A nanobody against translation initiation factor IF-1, change by change

The target, translation initiation factor IF-1 from Ruegeria pomeroyi: MAKEDTLEFPGVVKELLPNATFRVELENGHEIIAHTAGKMRKNRIRVLAGDKVQVEMTPYDLTKGRINYRFK

The starting binder, a nanobody (VHH) of 122 residues: QVQLVETGGGLVQPGGSLRLSCTASGFTLNDYFMYWVRQAPGKGLEWLSGILPNTDLTSYARSVKGRFTISRDNAKNTLYLQMNSLQPDDTAVYFCVKIDKETGSLLRGGYWGQGTQVTVSS

The predicted pose of the binder on its target:
């Protein structure tokens, strides 16, 4: 299936939440609730508070997103 | 009162360029996610681009990346869409959309301008 268009921005993980979700804050202070991408789960990449991450969001719902990558 | 007015549409030949303007009143444009969206004849709505409030960070749909540029002039409270390398498939009504801060949802809280017609034809 073709990948849908998304907004992609860097952010910082502020808080680990129940059910393997994360509160992520974007550069402008906008917060989303995100989960890790399947590739990150397959590779067992852990995400902690304070981590810098790349997130993607659908243009139709900016309250939720997916963590695609953790920066070092 | 919130108002968005798009201008700059018109008839252009394939390969041509246009710059759309969206002048906002009743709110500070820089404080909101702002989108450009279009609707081609017989098709649904297509999100094209967005700009993150209080930053210069932008995102683009794959169909327009590299050809279209979203920008914002805060002194004029105006959003722009520079459209280059226009093709017949870009023919549509183009809308500027203000996204609600609380919902972040185009479906639940977007405020739309009236739109401006862009026609790309030889």

The site on the target combines strand residues Leu7 to Pro10, Leu26 and His30 with loop residues Lys3 to Thr6, Glu27, Asn28 and Pro59 to Thr63. The nanobody meets it with its three CDR loops and part of its framework. Numbering runs sequentially along each chain, without an antibody scheme. Every structure and binding effect described here is a computational prediction, not a measurement.

Trial 1. L52W replaces the binder's Leu52, in CDR2, which rests against target Phe9 and Asn28. The variant is predicted to bind far more loosely than the starting design. No reliable bound arrangement emerges, so the new contacts are unknown, but the indole ring may be too bulky for this spot. Leu52 stays.

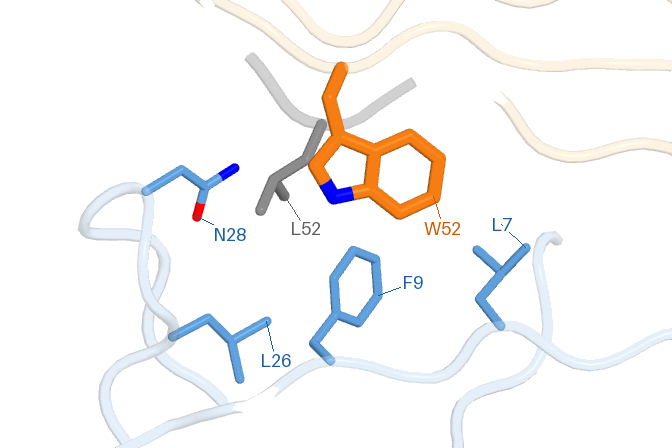
L52W beside target Leu7, Phe9, Leu26 and Asn28, with the old side chain in gray, the new one in orange and target residues in blue. Only one of the repeated predictions is pictured each time, with dashes for its possible hydrogen bonds; the text counts only contacts that most of the models share.

Trial 2. P53I + L57R changes CDR2, where the backbone of Pro53 hydrogen-bonds to target Asn28 and Leu57 lies against target Phe9, Pro10 and Glu27. Predicted affinity sinks below that of the starting design, and the pair is dropped. The complex cannot be placed with confidence. Losing proline's rigidity or bringing a charge to a largely nonpolar patch could each be responsible.

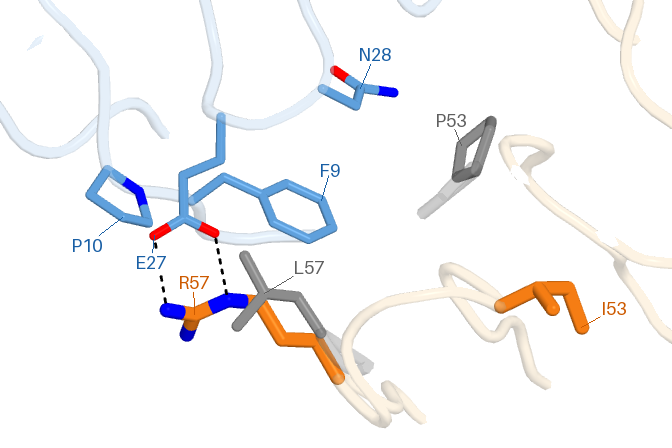
P53I + L57R with target Phe9, Pro10, Glu27 and Asn28.

Trial 3. G110S gives a side chain to CDR3's Gly110, which has no lasting contact with the target. In predicted binding, the variant is on par with the starting design. Ser110 makes no lasting contact either, and a hydrogen bond from binder Ser105 to the backbone of target Tyr60 disappears at no evident cost. The starting design remains the reference.

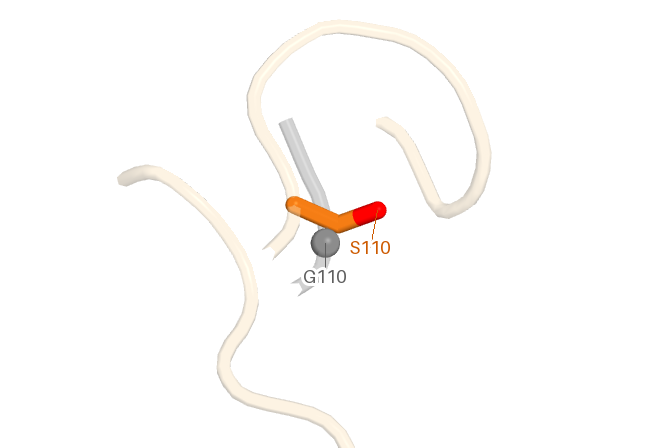
G110S, with no target residue near enough to draw.

Trial 4. F33M replaces a CDR1 ring that touches target Leu7, His30 and Leu62. Taken on its own, the change appears neutral in the prediction and is not kept. Met33 holds on to target Leu62 and reaches Phe9 in place of the other two. A long, flexible, nonpolar side chain seems able to stand in for the ring.

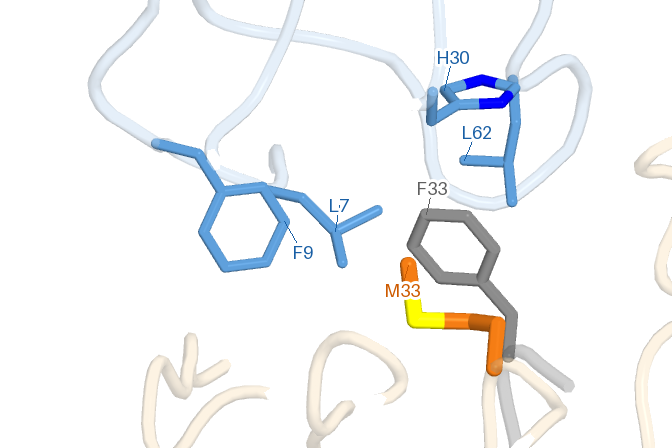
F33M with target Leu7, Phe9, His30 and Leu62.

Trial 5. L52N + P53S puts polar residues in place of Leu52, which contacts target Phe9 and Asn28, and Pro53, whose backbone bonds to that same Asn28. This binder is predicted to hold the target far more loosely than the starting design and is set aside. It has no dependable modelled position. A lost nonpolar contact and a floppier loop are both plausible causes, which this trial cannot separate.

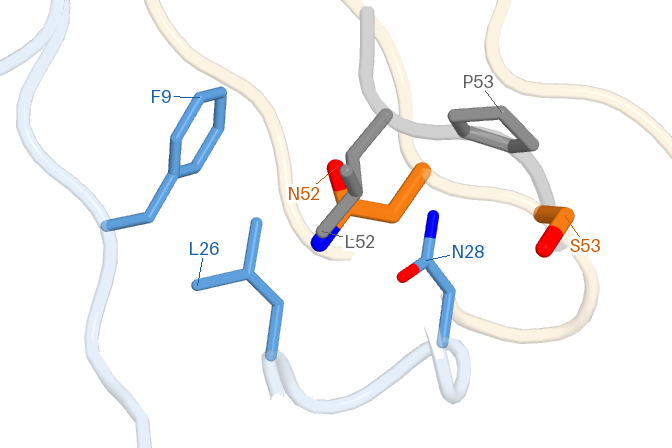
L52N + P53S with target Phe9, Leu26 and Asn28.

Trial 6. P53Q + T103L alters Pro53, with its backbone bond to target Asn28, and CDR3's Thr103, which only grazes target Thr63. Computed affinity falls below that of the starting design, so neither change is kept. Gln53 retains the backbone bond and adds further hydrogen bonding and packing with target Asn28, while Leu103 has no stable contact. These contacts do not explain the decline, and either change could be the cause.

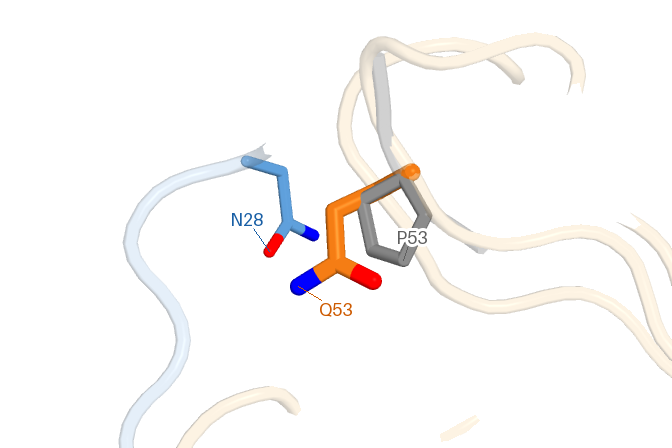
P53Q with target Asn28.

Trial 7. N54G removes the side chain of Asn54, a CDR2 residue with no persistent target contact. In predicted binding, the variant is superior to the starting design, and it becomes the best design so far. Gly54 has no persistent contact either, so the contacts offer no explanation. Glycine allows backbone angles that other residues find costly, which may help the loop settle against the target.

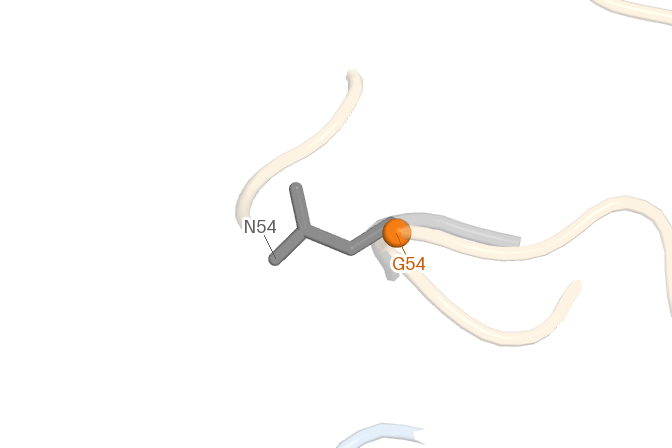
N54G, with no target residue close enough to show.

Trial 8. L52A + L57M is made with Gly54 in place. Here Leu52 touches target Phe9, Leu26 and Asn28, and Leu57 touches target Phe9, Pro10 and Glu27. Together the changes are predicted to disfavor binding strongly, and both leucines stay. Ala52 only brushes target Phe9 and Asn28, while Met57 trades target Pro10 for Asn28, and several neighboring contacts shift. A gap left by the small alanine is a likely cause, though the methionine may contribute.

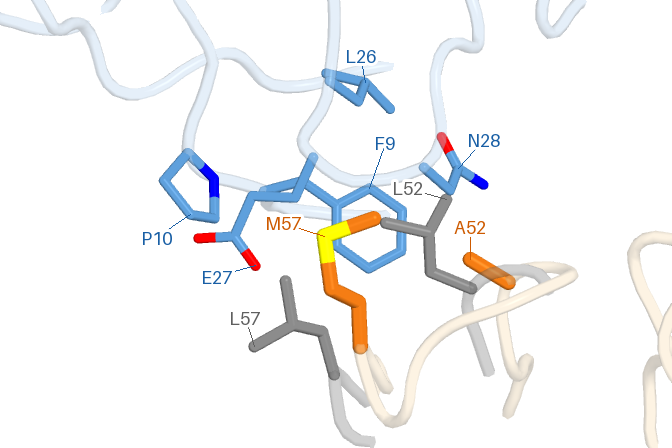
L52A + L57M with target Phe9, Pro10, Leu26, Glu27 and Asn28.

Trial 9. G104L changes CDR3's Gly104, whose backbone hydrogen-bonds to the backbone of target Leu62. The variant is predicted to bind more tightly than the best design so far and takes its place. Leu104 preserves that bond and lies against target His30, Leu62 and Thr63. Binder Leu106 gains a backbone bond to target Pro59, while binder Ser59 lets go of target Thr6 and Phe9. The new side chain probably covers surface that glycine leaves exposed.

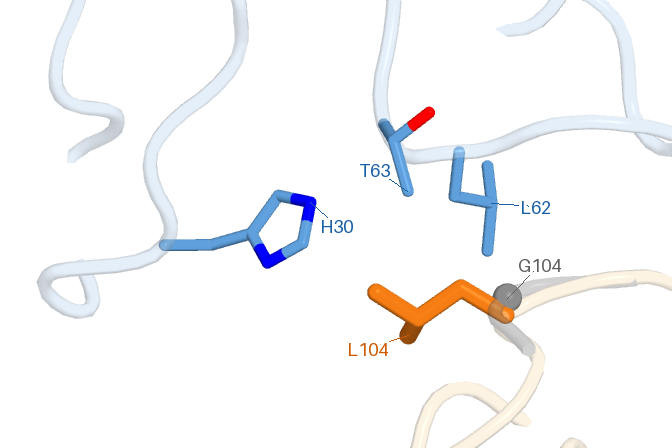
G104L with target His30, Leu62 and Thr63.

Trial 10. F33V shrinks the binder's Phe33, now in contact with target His30 and Leu62. Predicted affinity drops far below that of the best design so far, and Phe33 stays. Val33 reaches only target Leu62, and binder Leu52, Leu106 and Leu107 lose contacts with target Leu26, Pro59 and Tyr60, respectively. Since methionine is tolerated in trial 4, this position seems to need reach more than aromaticity.

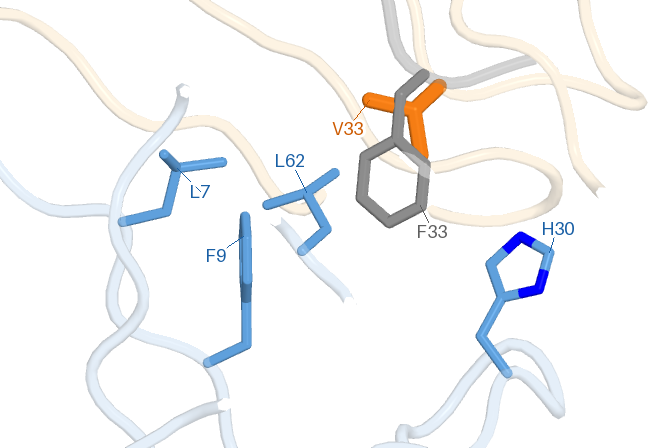
F33V with target Leu7, Phe9, His30 and Leu62.

Trial 11. L29I swaps CDR1's Leu29, which has no regular target contact, for its isomer. The variant is expected to bind about as well as the best design so far and is not adopted. Ile29 also stays out of the interface. The salt bridge from binder Arg62 to target Asp5 is lost, which hints that this charge pair contributes little.

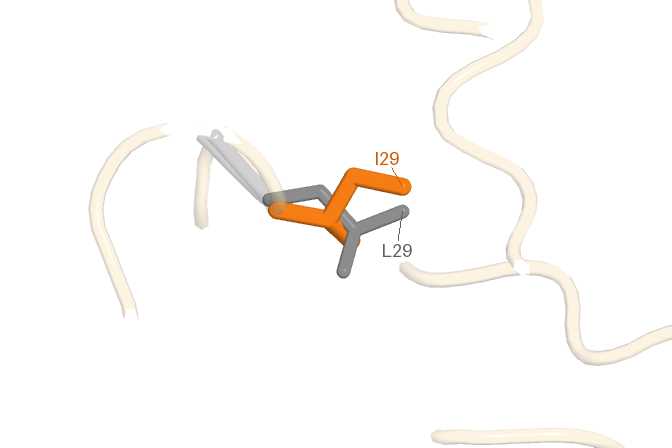
L29I, with no target residue within drawing range.

Trial 12. Y35D replaces CDR1's Tyr35, which sits against target Leu7 and Pro59 and hydrogen-bonds to the latter's backbone. By itself, the change is computed to be neutral for binding and is not carried forward. Asp35 only skims those residues. New contacts from binder Ser59 to target Thr6 and Phe9, and from binder Leu106 to target Pro59, may make up for the missing ring.

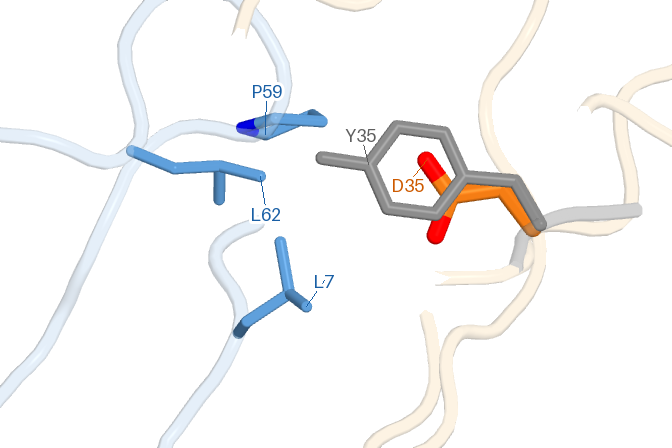
Y35D with target Leu7, Pro59 and Leu62.

Trial 13. L52N changes only Leu52, which nestles among target Phe9, Leu26 and Asn28. The variant is predicted to bind far more loosely than the best design so far and is discarded. No trustworthy complex is obtained. Asparagine is close to leucine in size, so its polarity probably suits this patch poorly, and this change alone could account for trial 5.

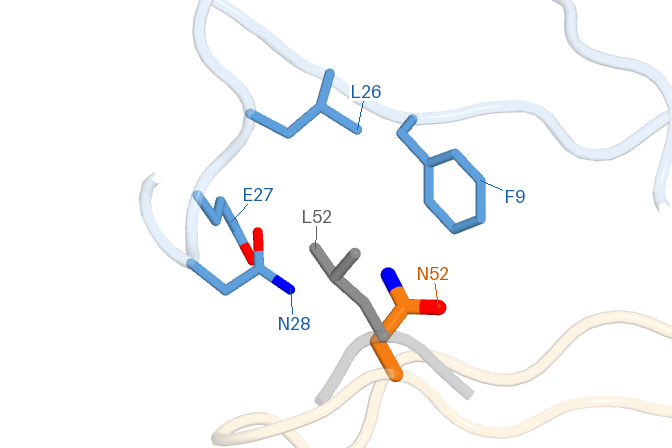
L52N with target Phe9, Leu26, Glu27 and Asn28.

Trial 14. T55R puts a long, positive side chain at CDR2's Thr55, which touches target Glu27 and Asn28. Modelled affinity sinks below that of the best design so far, so Thr55 stays. Arg55 keeps both contacts and hydrogen-bonds to the backbone of target Glu27, but forms no salt bridge. Binder Ser59 gains a bond to target Thr6, while binder Leu52 loses target Leu26. That lost packing may outweigh the added hydrogen bonds.

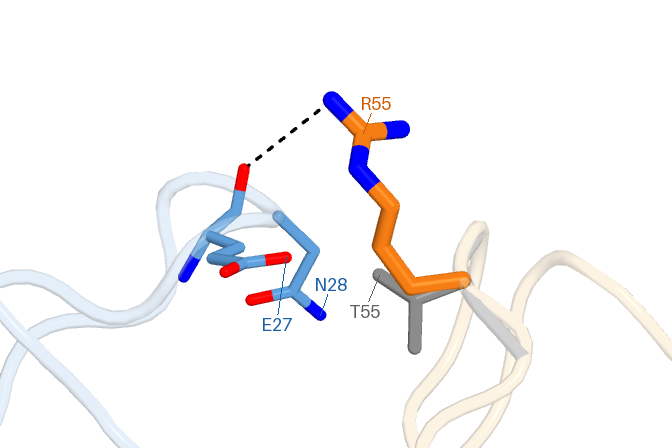
T55R with target Glu27 and Asn28.

Trial 15. L52I moves the branch point of the side chain that meets target Phe9, Leu26 and Asn28. In predicted binding, this makes the binder far inferior to the best design so far, and Leu52 is retained. Ile52 still touches target Phe9 and Asn28 but misses Leu26, and binder Tyr35, Leu57 and Leu106 also lose contacts. The isomers are similarly nonpolar, so shape is the likely difference.

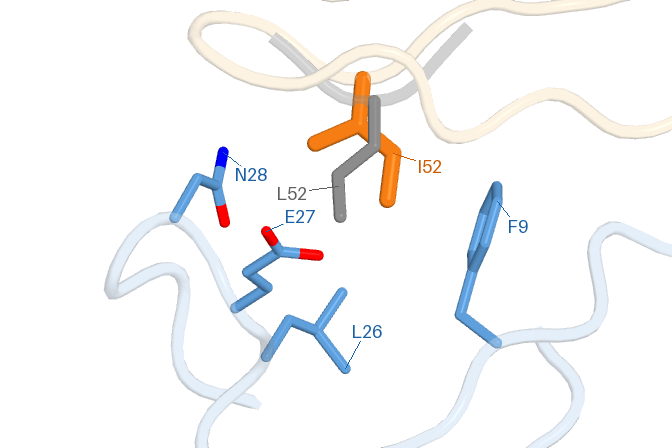
L52I with target Phe9, Leu26, Glu27 and Asn28.

Trial 16. K101P replaces CDR3's Lys101, which does not consistently touch the target. Taken alone, the change appears neutral for predicted binding and is left out. Pro101 has no consistent contact either. The loop seems to tolerate both the lost charge and a more restricted backbone here.

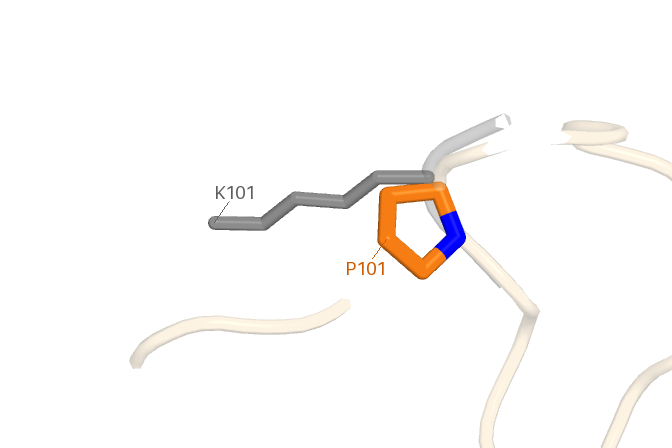
K101P, with no target residue near enough to appear.

Trial 17. L104F + G110S changes Leu104, which contacts target His30, Leu62 and Thr63, and Gly110, which has no steady partner. The variant is predicted to bind more tightly than the best design so far, and both changes are carried forward. Phe104 keeps the same partners and the backbone bond to target Leu62, while Ser110 remains off the interface. The broader ring may cover this patch more fully. G110S alone is neutral in trial 3, which points to Phe104, although that comparison uses an earlier design.

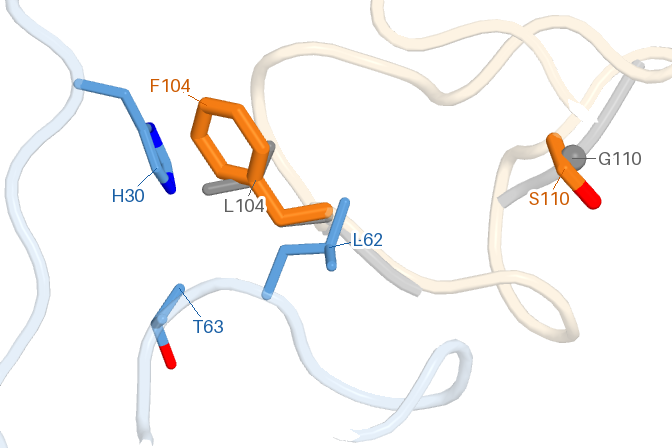
L104F + G110S with target His30, Leu62 and Thr63.

Trial 18. S59A removes the hydroxyl of CDR2's Ser59, which touches target Leu7 and Phe9 and hydrogen-bonds to the backbone of target Glu8. Predicted affinity stays level with the best design so far, which keeps its serine. Ala59 contacts only target Leu7. The hydrogen bond may be worth little because water can satisfy the same groups.

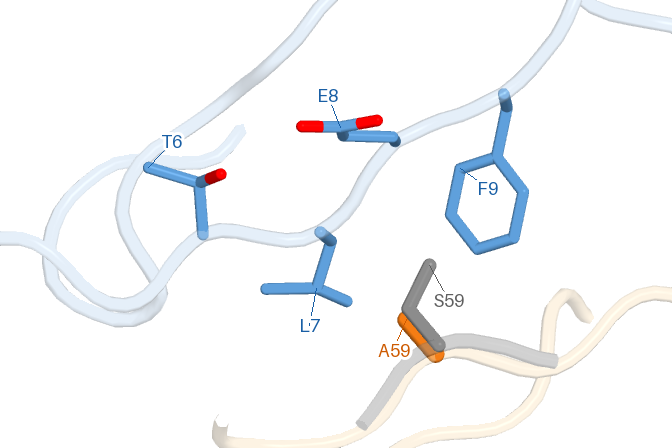
S59A with target Thr6, Leu7, Glu8 and Phe9.

Trial 19. E102R reverses the charge of CDR3's Glu102, which has no sustained target contact. In computed binding, the variant is on par with the best design so far and is not adopted. Arg102 finds no sustained partner either, which probably explains why the charge matters so little.

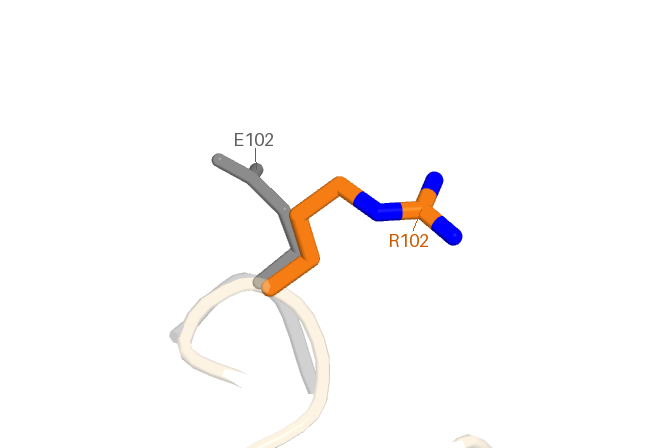
E102R, with no target residue close enough to draw.

The best design overall comes from trial 17. It differs from the start by N54G + G104F + G110S, is predicted to bind far better, and has a confidently modelled interface.

Its sequence: QVQLVETGGGLVQPGGSLRLSCTASGFTLNDYFMYWVRQAPGKGLEWLSGILPGTDLTSYARSVKGRFTISRDNAKNTLYLQMNSLQPDDTAVYFCVKIDKETFSLLRGSYWGQGTQVTVSS

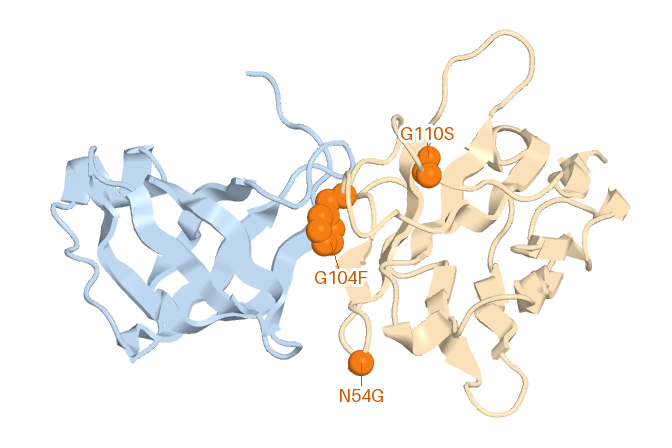
The whole final complex, with the target in pale blue, the binder in pale orange and the side chains that differ from the start as orange spheres.

For this target, the predictions favor well-fitted nonpolar side chains on two neighboring patches. Against target Phe9, Leu26 and Asn28, they favor leucine at binder position 52, where tryptophan, asparagine and even isoleucine fare far worse. Against target His30, Leu62 and Thr63, they favor a large hydrophobic residue at binder position 104, probably phenylalanine over leucine, with its backbone bond intact. Beside it, binder position 33 appears to need the reach of phenylalanine or methionine, which valine lacks.

In the rest of CDR2, the predictions favor glycine at 54 and threonine over arginine at 55. Keeping Pro53 and Leu57 is prudent, although they are only ever changed alongside other residues. Binder Tyr35 and Ser59 touch the target yet tolerate the replacements tried, and single changes at binder positions 29, 101, 102 and 110 make little predicted difference. The things to avoid are reshaping Leu52, shortening residue 33, and giving up close nonpolar packing for an extra hydrogen bond.